The target is a cold-shock DNA-binding domain protein.

Target sequence: MSTGTVKFYNSTKGFGFITKDDGGDLFFHISSVQGGEPNDGDKVEYELGEGPKGPCAINVKVTN

Starting antibody Fv, numbered sequentially along each chain: VH: QVQLVQSGAEVKKPGASVKVSCKASGYTSTNPVMHWVRQAPGQGLEWMGRINPDNGITKYAPRLQDRVTMTRDTSTSTVYMELSSLRSEDTAVYYCAREYSTRPFYWGQGTTVTVSS VL: DVVMTQSPLSLPVTLGQPASISCKSSQSFYRDYRDLFLNWFQQRPGQSPRRLIYWASKRDSGVPDRFSGSGSGTDFTLKISRVEAEDVGVYYCMQDFDNIWTFGQGTRLEIK

Predicted starting complex, target first:
């Protein structure tokens, strides 16, 4: 279980990026988010996964 | 209402170090990453690196990684950039900058560092 | 690895006329997401930079609508529909993927 902050979520495209604790960006798709659309700046817990385009966040949960 | 306020101008000799501060005030940010950028006279913008002030994790531009150190003081909402082994080429305006979680982008006022013998 | 290349580097413009600045990225970062990490900054003489555009085409708060951004993939453009005297300054494109900032060389806009 990893932690990070939503850098942005693009509702039109249905995905966004998490800023990981090390400062890098990590892709997530809205289908991997528990409990609905996140807001920019939300604190999250997530697991590292692998998508068709490389590493991604899965089981994303807003923890604010 | 968010402000990034930097420490004052510095004049240094070659071989010395400089430590510039950047204090965030007027708001609690949910995107904590703070960046440092410098600009030599008449030149473009050069990214120096970033720090997550919540946990202190840094990443530096490869060209500067041997000489730059970024730290923070969470009690004062302040980050620091220290550049060692100064050369005349390090004469520049040094900026801190941050993108706020609701998308505003803030720059500090800049700190002039002059390196001369 | 990533290089952001602007053209022209110097742009003299007649007051009231349009201006256009090109920014091209090297081919080394994500194809599907590049526009979501492309920013434009204005730096007026003696001032800190100011962001004009994010996500390649979204105007930042308080930015006049005469500024517009476009492009995708590796090719991006900043346009000013009618240049005003206050637009004098240097314009930078910047990519911020992975929270690593890469600036173009800058384009100096002057009124001729």

All structures and binding outcomes here are computed predictions, and none has been tested by experiment.

## Trial 1

Before VL R31G/D60A goes on the order sheet, is it predicted to hurt binding? No, it is essentially neutral. Neither position holds a steady contact with the target before or after, which may explain why removing these charges matters so little. The starting design remains the parent sequence, the best so far, against which each new variant is compared.

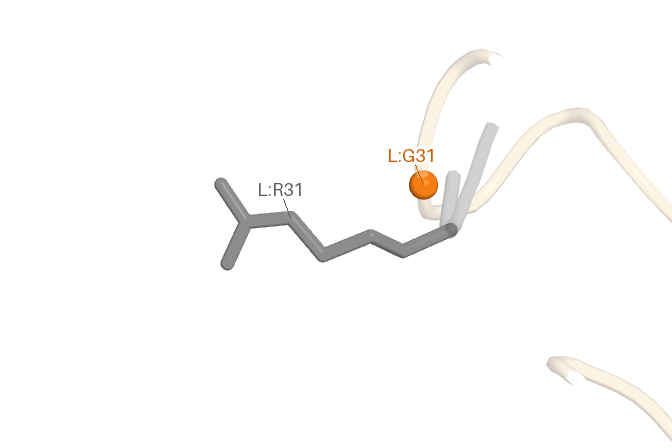
VL R31G, with the old side chain gray and the new one orange; target residues, blue in other close-ups, are too distant to be drawn. Only one of the repeated predictions is pictured each time, with dashes for its possible hydrogen bonds; the text goes by what most predictions agree on, which may be fewer bonds.

## Trial 2

Is VH N55H/VL D32K expected to increase affinity? No, a decrease is expected. VH N55 hydrogen-bonds to the backbone of target D21, whereas histidine only rests against that residue. VL D32 forms a salt bridge with target K53, which a positively charged lysine cannot keep. Either loss could contribute, and the parent sequence stays.

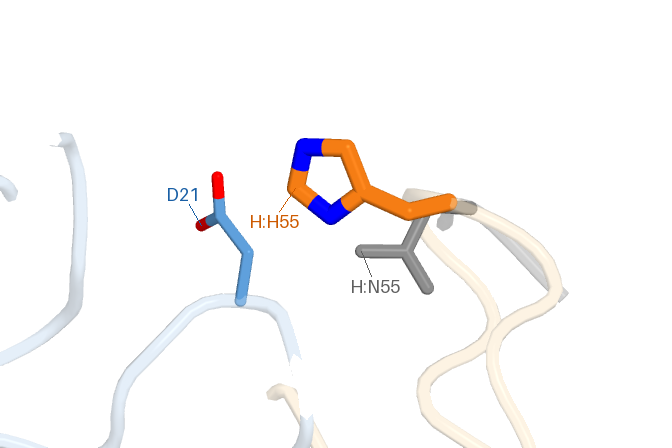
VH N55H beside target D21.

## Trial 3

Is VL D98T predicted to be a poorer binder than the parent sequence? Yes, far poorer. In CDR-L3, the aspartate lies against target G24 and hydrogen-bonds with the backbone of target D25, despite their like charges. With threonine, no reliable binding arrangement emerges. The branched side chain may suit this close approach to the backbone poorly.

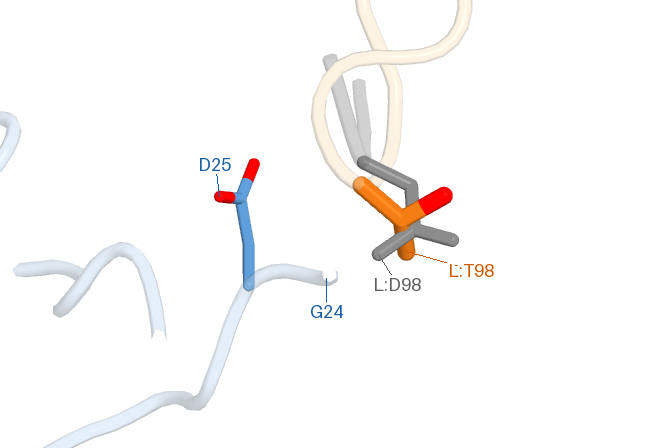
VL D98T with target G24 and D25.

## Trial 4

Would VH D54R hurt predicted binding? Yes, it suffers. The CDR-H2 aspartate only grazes target K43. Arginine gains a salt bridge with target D21, but VH R50 loses its hydrogen bond to the backbone of target G23, and VL L36 loses contact with target K13. The new bridge apparently does not repay these losses, and a positive charge may be unwelcome near target K43.

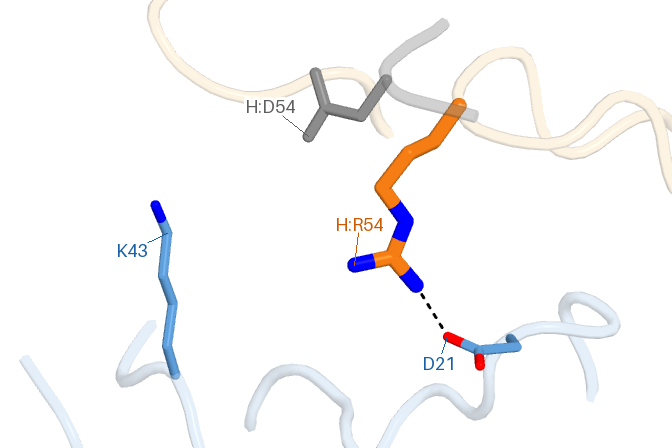
VH D54R with target D21 and K43.

## Trial 5

Is VL D98Y expected to raise affinity? No, a large drop is expected. Tyrosine replaces the aspartate that bonds to the backbone of target D25, and the antibody can no longer be placed on the target with confidence. Since both threonine and a large aromatic ring fare badly, this position probably depends on aspartate's particular shape and hydrogen bonding.

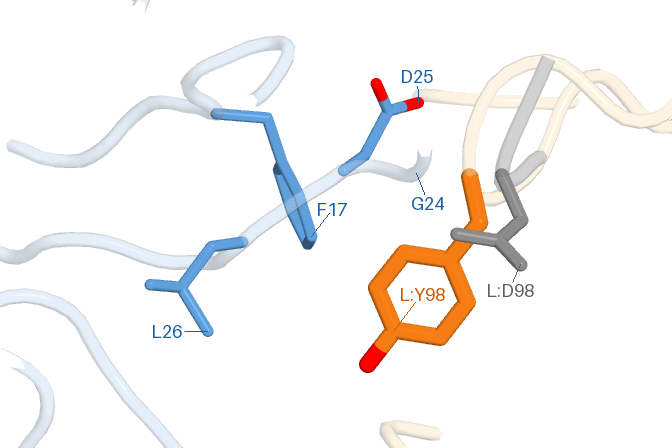
VL D98Y with target F17, G24, D25 and L26.

## Trial 6

Is VH R50W modelled as a poorer binder than the parent sequence? Yes, a much poorer one. This CDR-H2 arginine hydrogen-bonds to the backbone of target D22 and G23 and lies against the glycine. The variant gives no trustworthy complex to inspect, but a rigid tryptophan is unlikely to reproduce arginine's reach toward backbone oxygens.

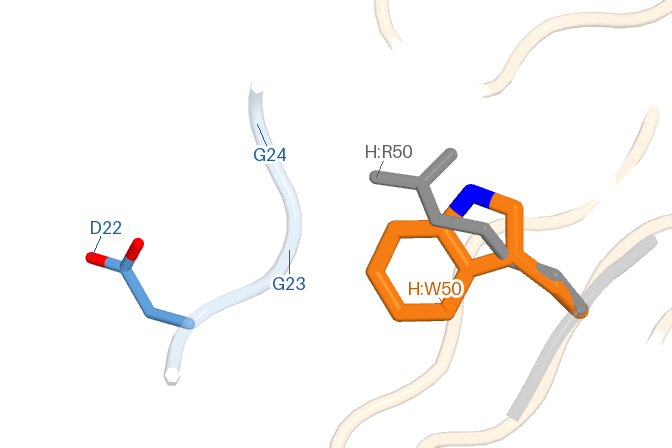
VH R50W with target D22, G23 and G24.

## Trial 7

Before ordering VH N55L/VL D96E, should we expect it to hurt binding? No, the prediction is about the same, so the parent sequence stays. VH L55 trades a hydrogen bond to the backbone of target D21 for packing. VL E96 keeps the salt bridge with target K7, but loses the backbone hydrogen bond to it and approaches the like-charged target D25. New packing, of VH I57 against target D21 and VL Y30 against target F17, may offset the losses here and elsewhere.

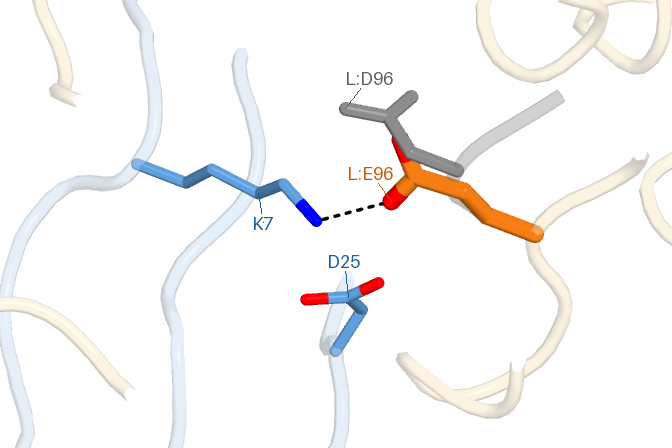
VL D96E with target K7 and D25.

## Trial 8

Is VL Y33F expected to increase affinity? Yes, an increase is expected, and the variant becomes the parent sequence. Either ring at this CDR-L1 position sits against target F15, F17 and F27, so the contacts alone do not explain the gain. Plausibly, this nonpolar patch prefers a ring without a polar hydroxyl.

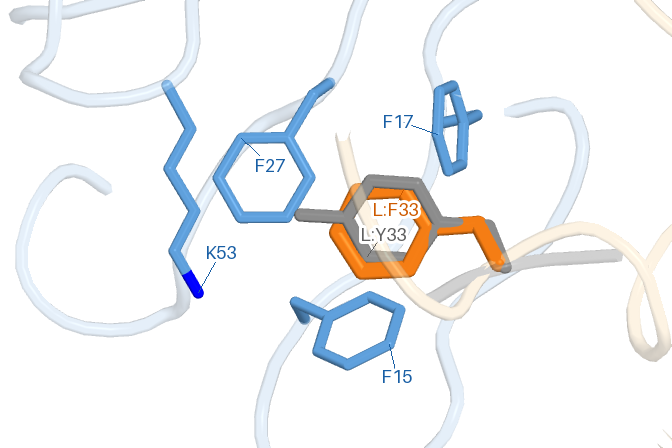
VL Y33F with target F15, F17, F27 and K53.

## Trial 9

Is VH S101N/VL F33Q predicted to bind more poorly than the new parent sequence? Yes, far more poorly. VH position 101, in CDR-H3, only brushes the target with either side chain. VL Q33 gives up the packing against target F15, F17 and F27. Losing the aromatic ring is the likelier cause, though the substitutions are not tested separately.

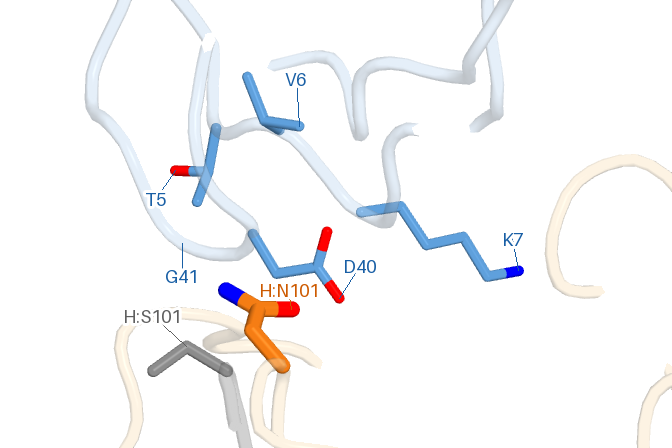
VH S101N with target T5, K7, D40 and G41.

## Trial 10

Would VH I57V hurt predicted binding? Yes, it suffers. Isoleucine and valine at this CDR-H2 position both touch target D22, so the contacts offer no clear explanation. Valine is one carbon smaller and may fill the space less snugly.

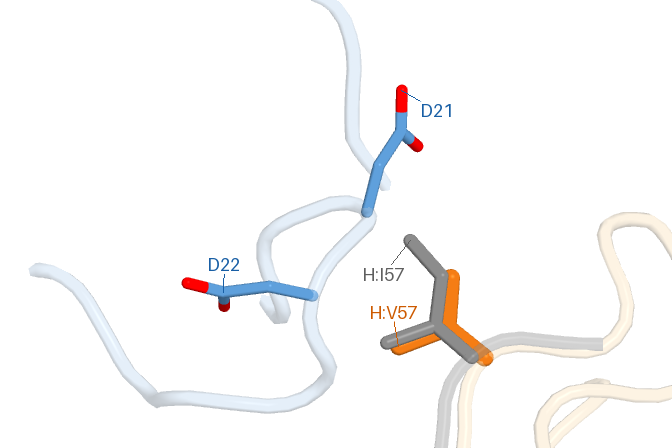
VH I57V with target D21 and D22.

## Trial 11

Is VH I57V/R103S expected to raise affinity? No, a large decrease is expected, and the binding arrangement becomes uncertain. In the parent sequence, VH I57 touches target D22, while VH R103 in CDR-H3 only skims target F8 and D40. Valine alone costs less, which suggests that removing the arginine adds harm, although its sparse contacts do not show why.

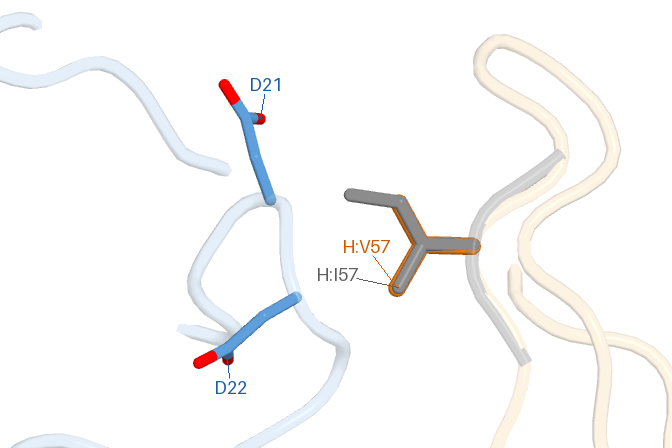
VH I57V near target D21 and D22, with the variant laid onto the parent sequence's pose.

## Trial 12

Is VL L36G a poorer predicted binder than the parent sequence? Yes, it is poorer. The CDR-L1 leucine rests on target F8 and F15, and glycine has no side chain to reach them. VL N99 also loses its hydrogen bond to target T19. Uncovering the aromatic rings probably contributes, and glycine may loosen the loop as well.

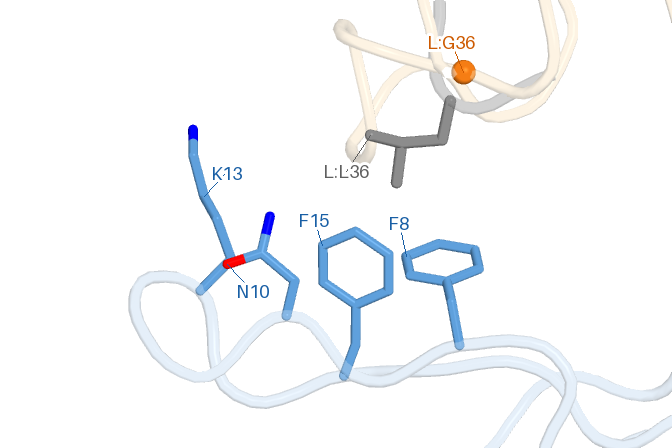
VL L36G with target F8, N10, K13 and F15.

## Trial 13

Before VL N99D goes on the order sheet, is it predicted to hurt binding? Yes, severely. The CDR-L3 asparagine hydrogen-bonds with target K7, T19, G23 and D25. Aspartate instead bonds to the backbone of target G24 and brings a negative charge near target D25, while VH R50 loses hold of target G23. The site seems to need a neutral amide that can both donate and accept hydrogen bonds.

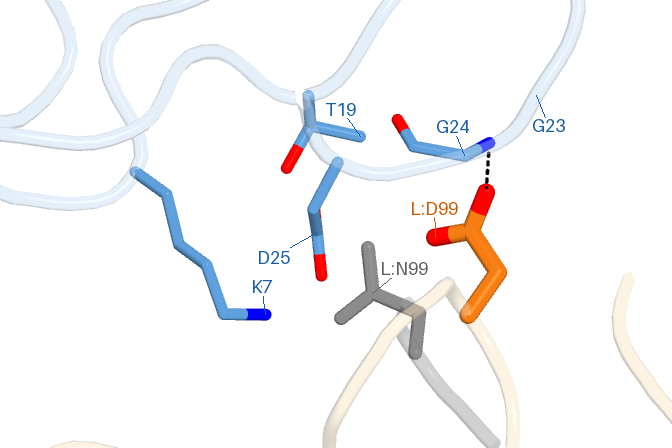
VL N99D with target K7, T19, G23, G24 and D25.

## Trial 14

Is VH N55Y expected to increase affinity? No, a decrease is expected. Packing replaces the hydrogen bond to the backbone of target D21. Elsewhere, VL F97 loses contact with target D25, and VL N99 its bond to target T19. Leucine made the same trade in the neutral pair of trial 7, so tyrosine's bulk may matter more than the missing bond at VH position 55.

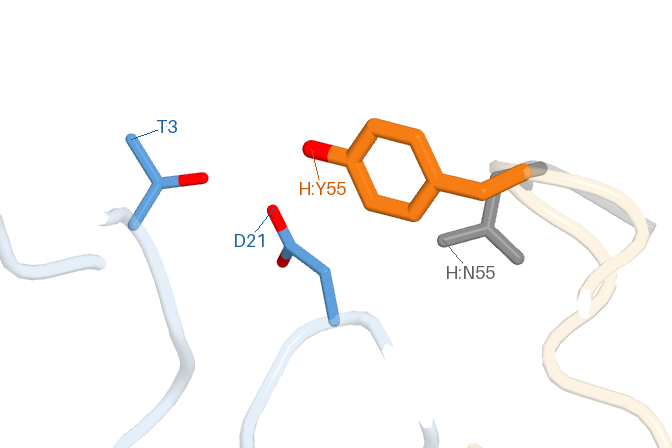
VH N55Y with target T3 and D21.

## Trial 15

Is VH D54N modelled as a poorer binder than the parent sequence? Yes, it is poorer. The faint contact with target K43 disappears, as do the VH R50 hydrogen bond to target G23 and the VL D96 salt bridge with target K7. Together with trial 4, this suggests that a negative charge near target K43 is useful even without close contact.

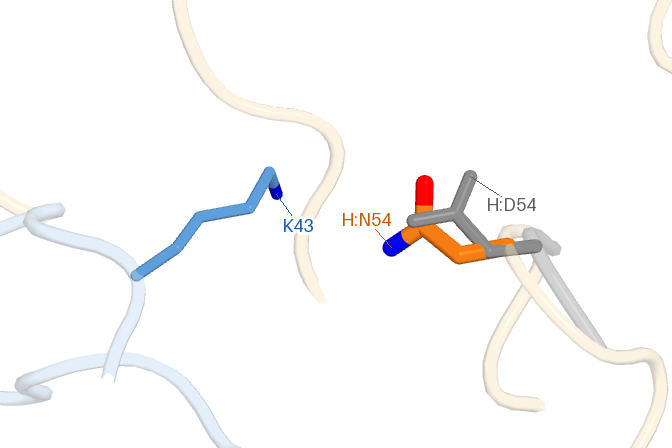
VH D54N beside target K43.

## Trial 16

Would VH P53T/VL L36E hurt predicted binding? No, it actually helps, and both substitutions enter the parent sequence. VL E36 keeps leucine's packing against target F8 and F15 while adding a hydrogen bond to target N10 and a salt bridge with target K13. Glutamate's carbon stem and charged tip seem well matched to this mixed surface. VH position 53 has no steady contact either way, but the backbone of VH T30 gains a hydrogen bond to target K43, so neither substitution can take sole credit.

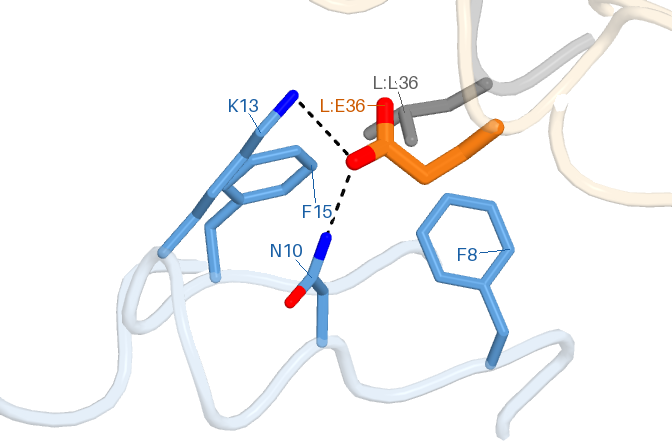
VL L36E with target F8, N10, K13 and F15.

## Trial 17

Is VL W55Y/D98K expected to raise affinity? No, a large drop is expected. In CDR-L2, tryptophan covers target F8 and N10, whereas tyrosine reaches only the former. VL K98 loses aspartate's hydrogen bonds with target D25 and hardly meets it, despite the opposite charge. This fits the earlier losses at VL position 98, though the smaller ring may contribute.

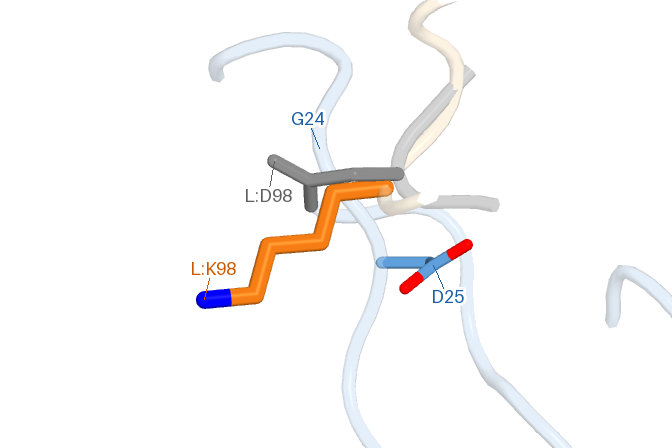
VL D98K with target G24 and D25.

## Trial 18

Is VH V33L predicted to be a poorer binder than the parent sequence? No, it is a better one, and the substitution is kept. The CDR-H1 valine scarcely reaches target T19, while the longer leucine settles against it, probably filling a gap. VL F97 also regains contact with target D25, although VL N99 loses its backbone hydrogen bond to that residue.

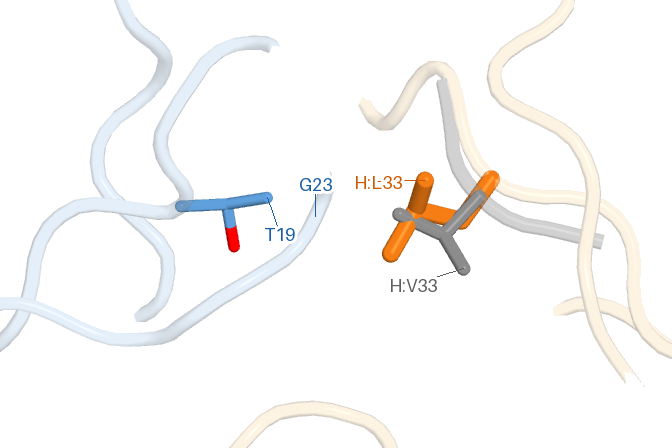
VH V33L with target T19 and G23.

## What the predictions favor

The best design carries VH V33L/P53T and VL Y33F/L36E. It is predicted to bind far better than the starting design, with a confidently modelled interface.

Final sequence: VH: QVQLVQSGAEVKKPGASVKVSCKASGYTSTNPLMHWVRQAPGQGLEWMGRINTDNGITKYAPRLQDRVTMTRDTSTSTVYMELSSLRSEDTAVYYCAREYSTRPFYWGQGTTVTVSS VL: DVVMTQSPLSLPVTLGQPASISCKSSQSFYRDFRDEFLNWFQQRPGQSPRRLIYWASKRDSGVPDRFSGSGSGTDFTLKISRVEAEDVGVYYCMQDFDNIWTFGQGTRLEIK

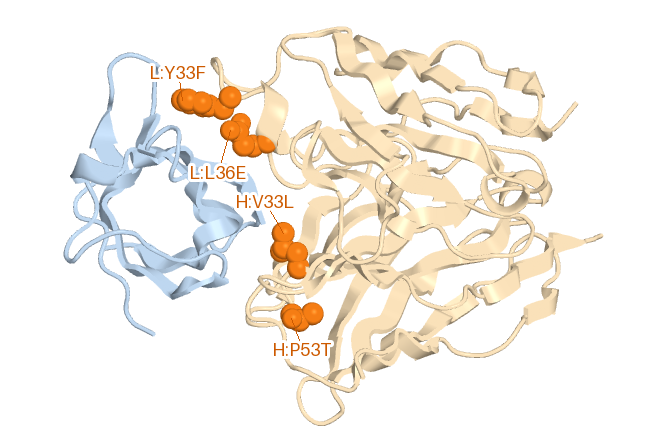
The final complex, with the target pale blue, the binder pale orange and side chains that differ from the start as orange spheres.

On the target's aromatic face, the predictions favor nonpolar cover: phenylalanine at VL position 33 against target F15, F17 and F27, with VL F37 and W55 on target F8. VL position 36 needs a side chain that reaches target F8 and F15, and glutamate also engages target N10 and K13.

Along target residues D21 to D25, they favor keeping the hydrogen bonding of VH R50, VL D98 and VL N99, much of it to backbone. Leucine at VH position 33 and isoleucine at VH position 57 both fare better than valine. Acidic VH D54, VL D32 and VL D96 pair with target K43, K53 and K7, respectively.

The predictions argue against trimming side chains that pack, putting a bulky ring at VH position 50 or 55, removing the charge of VH D54, or making VL N99 acidic. They also caution against choosing by charge alone, since the variants that place a positive residue beside target D21 or D25 fare worse than their parent sequences.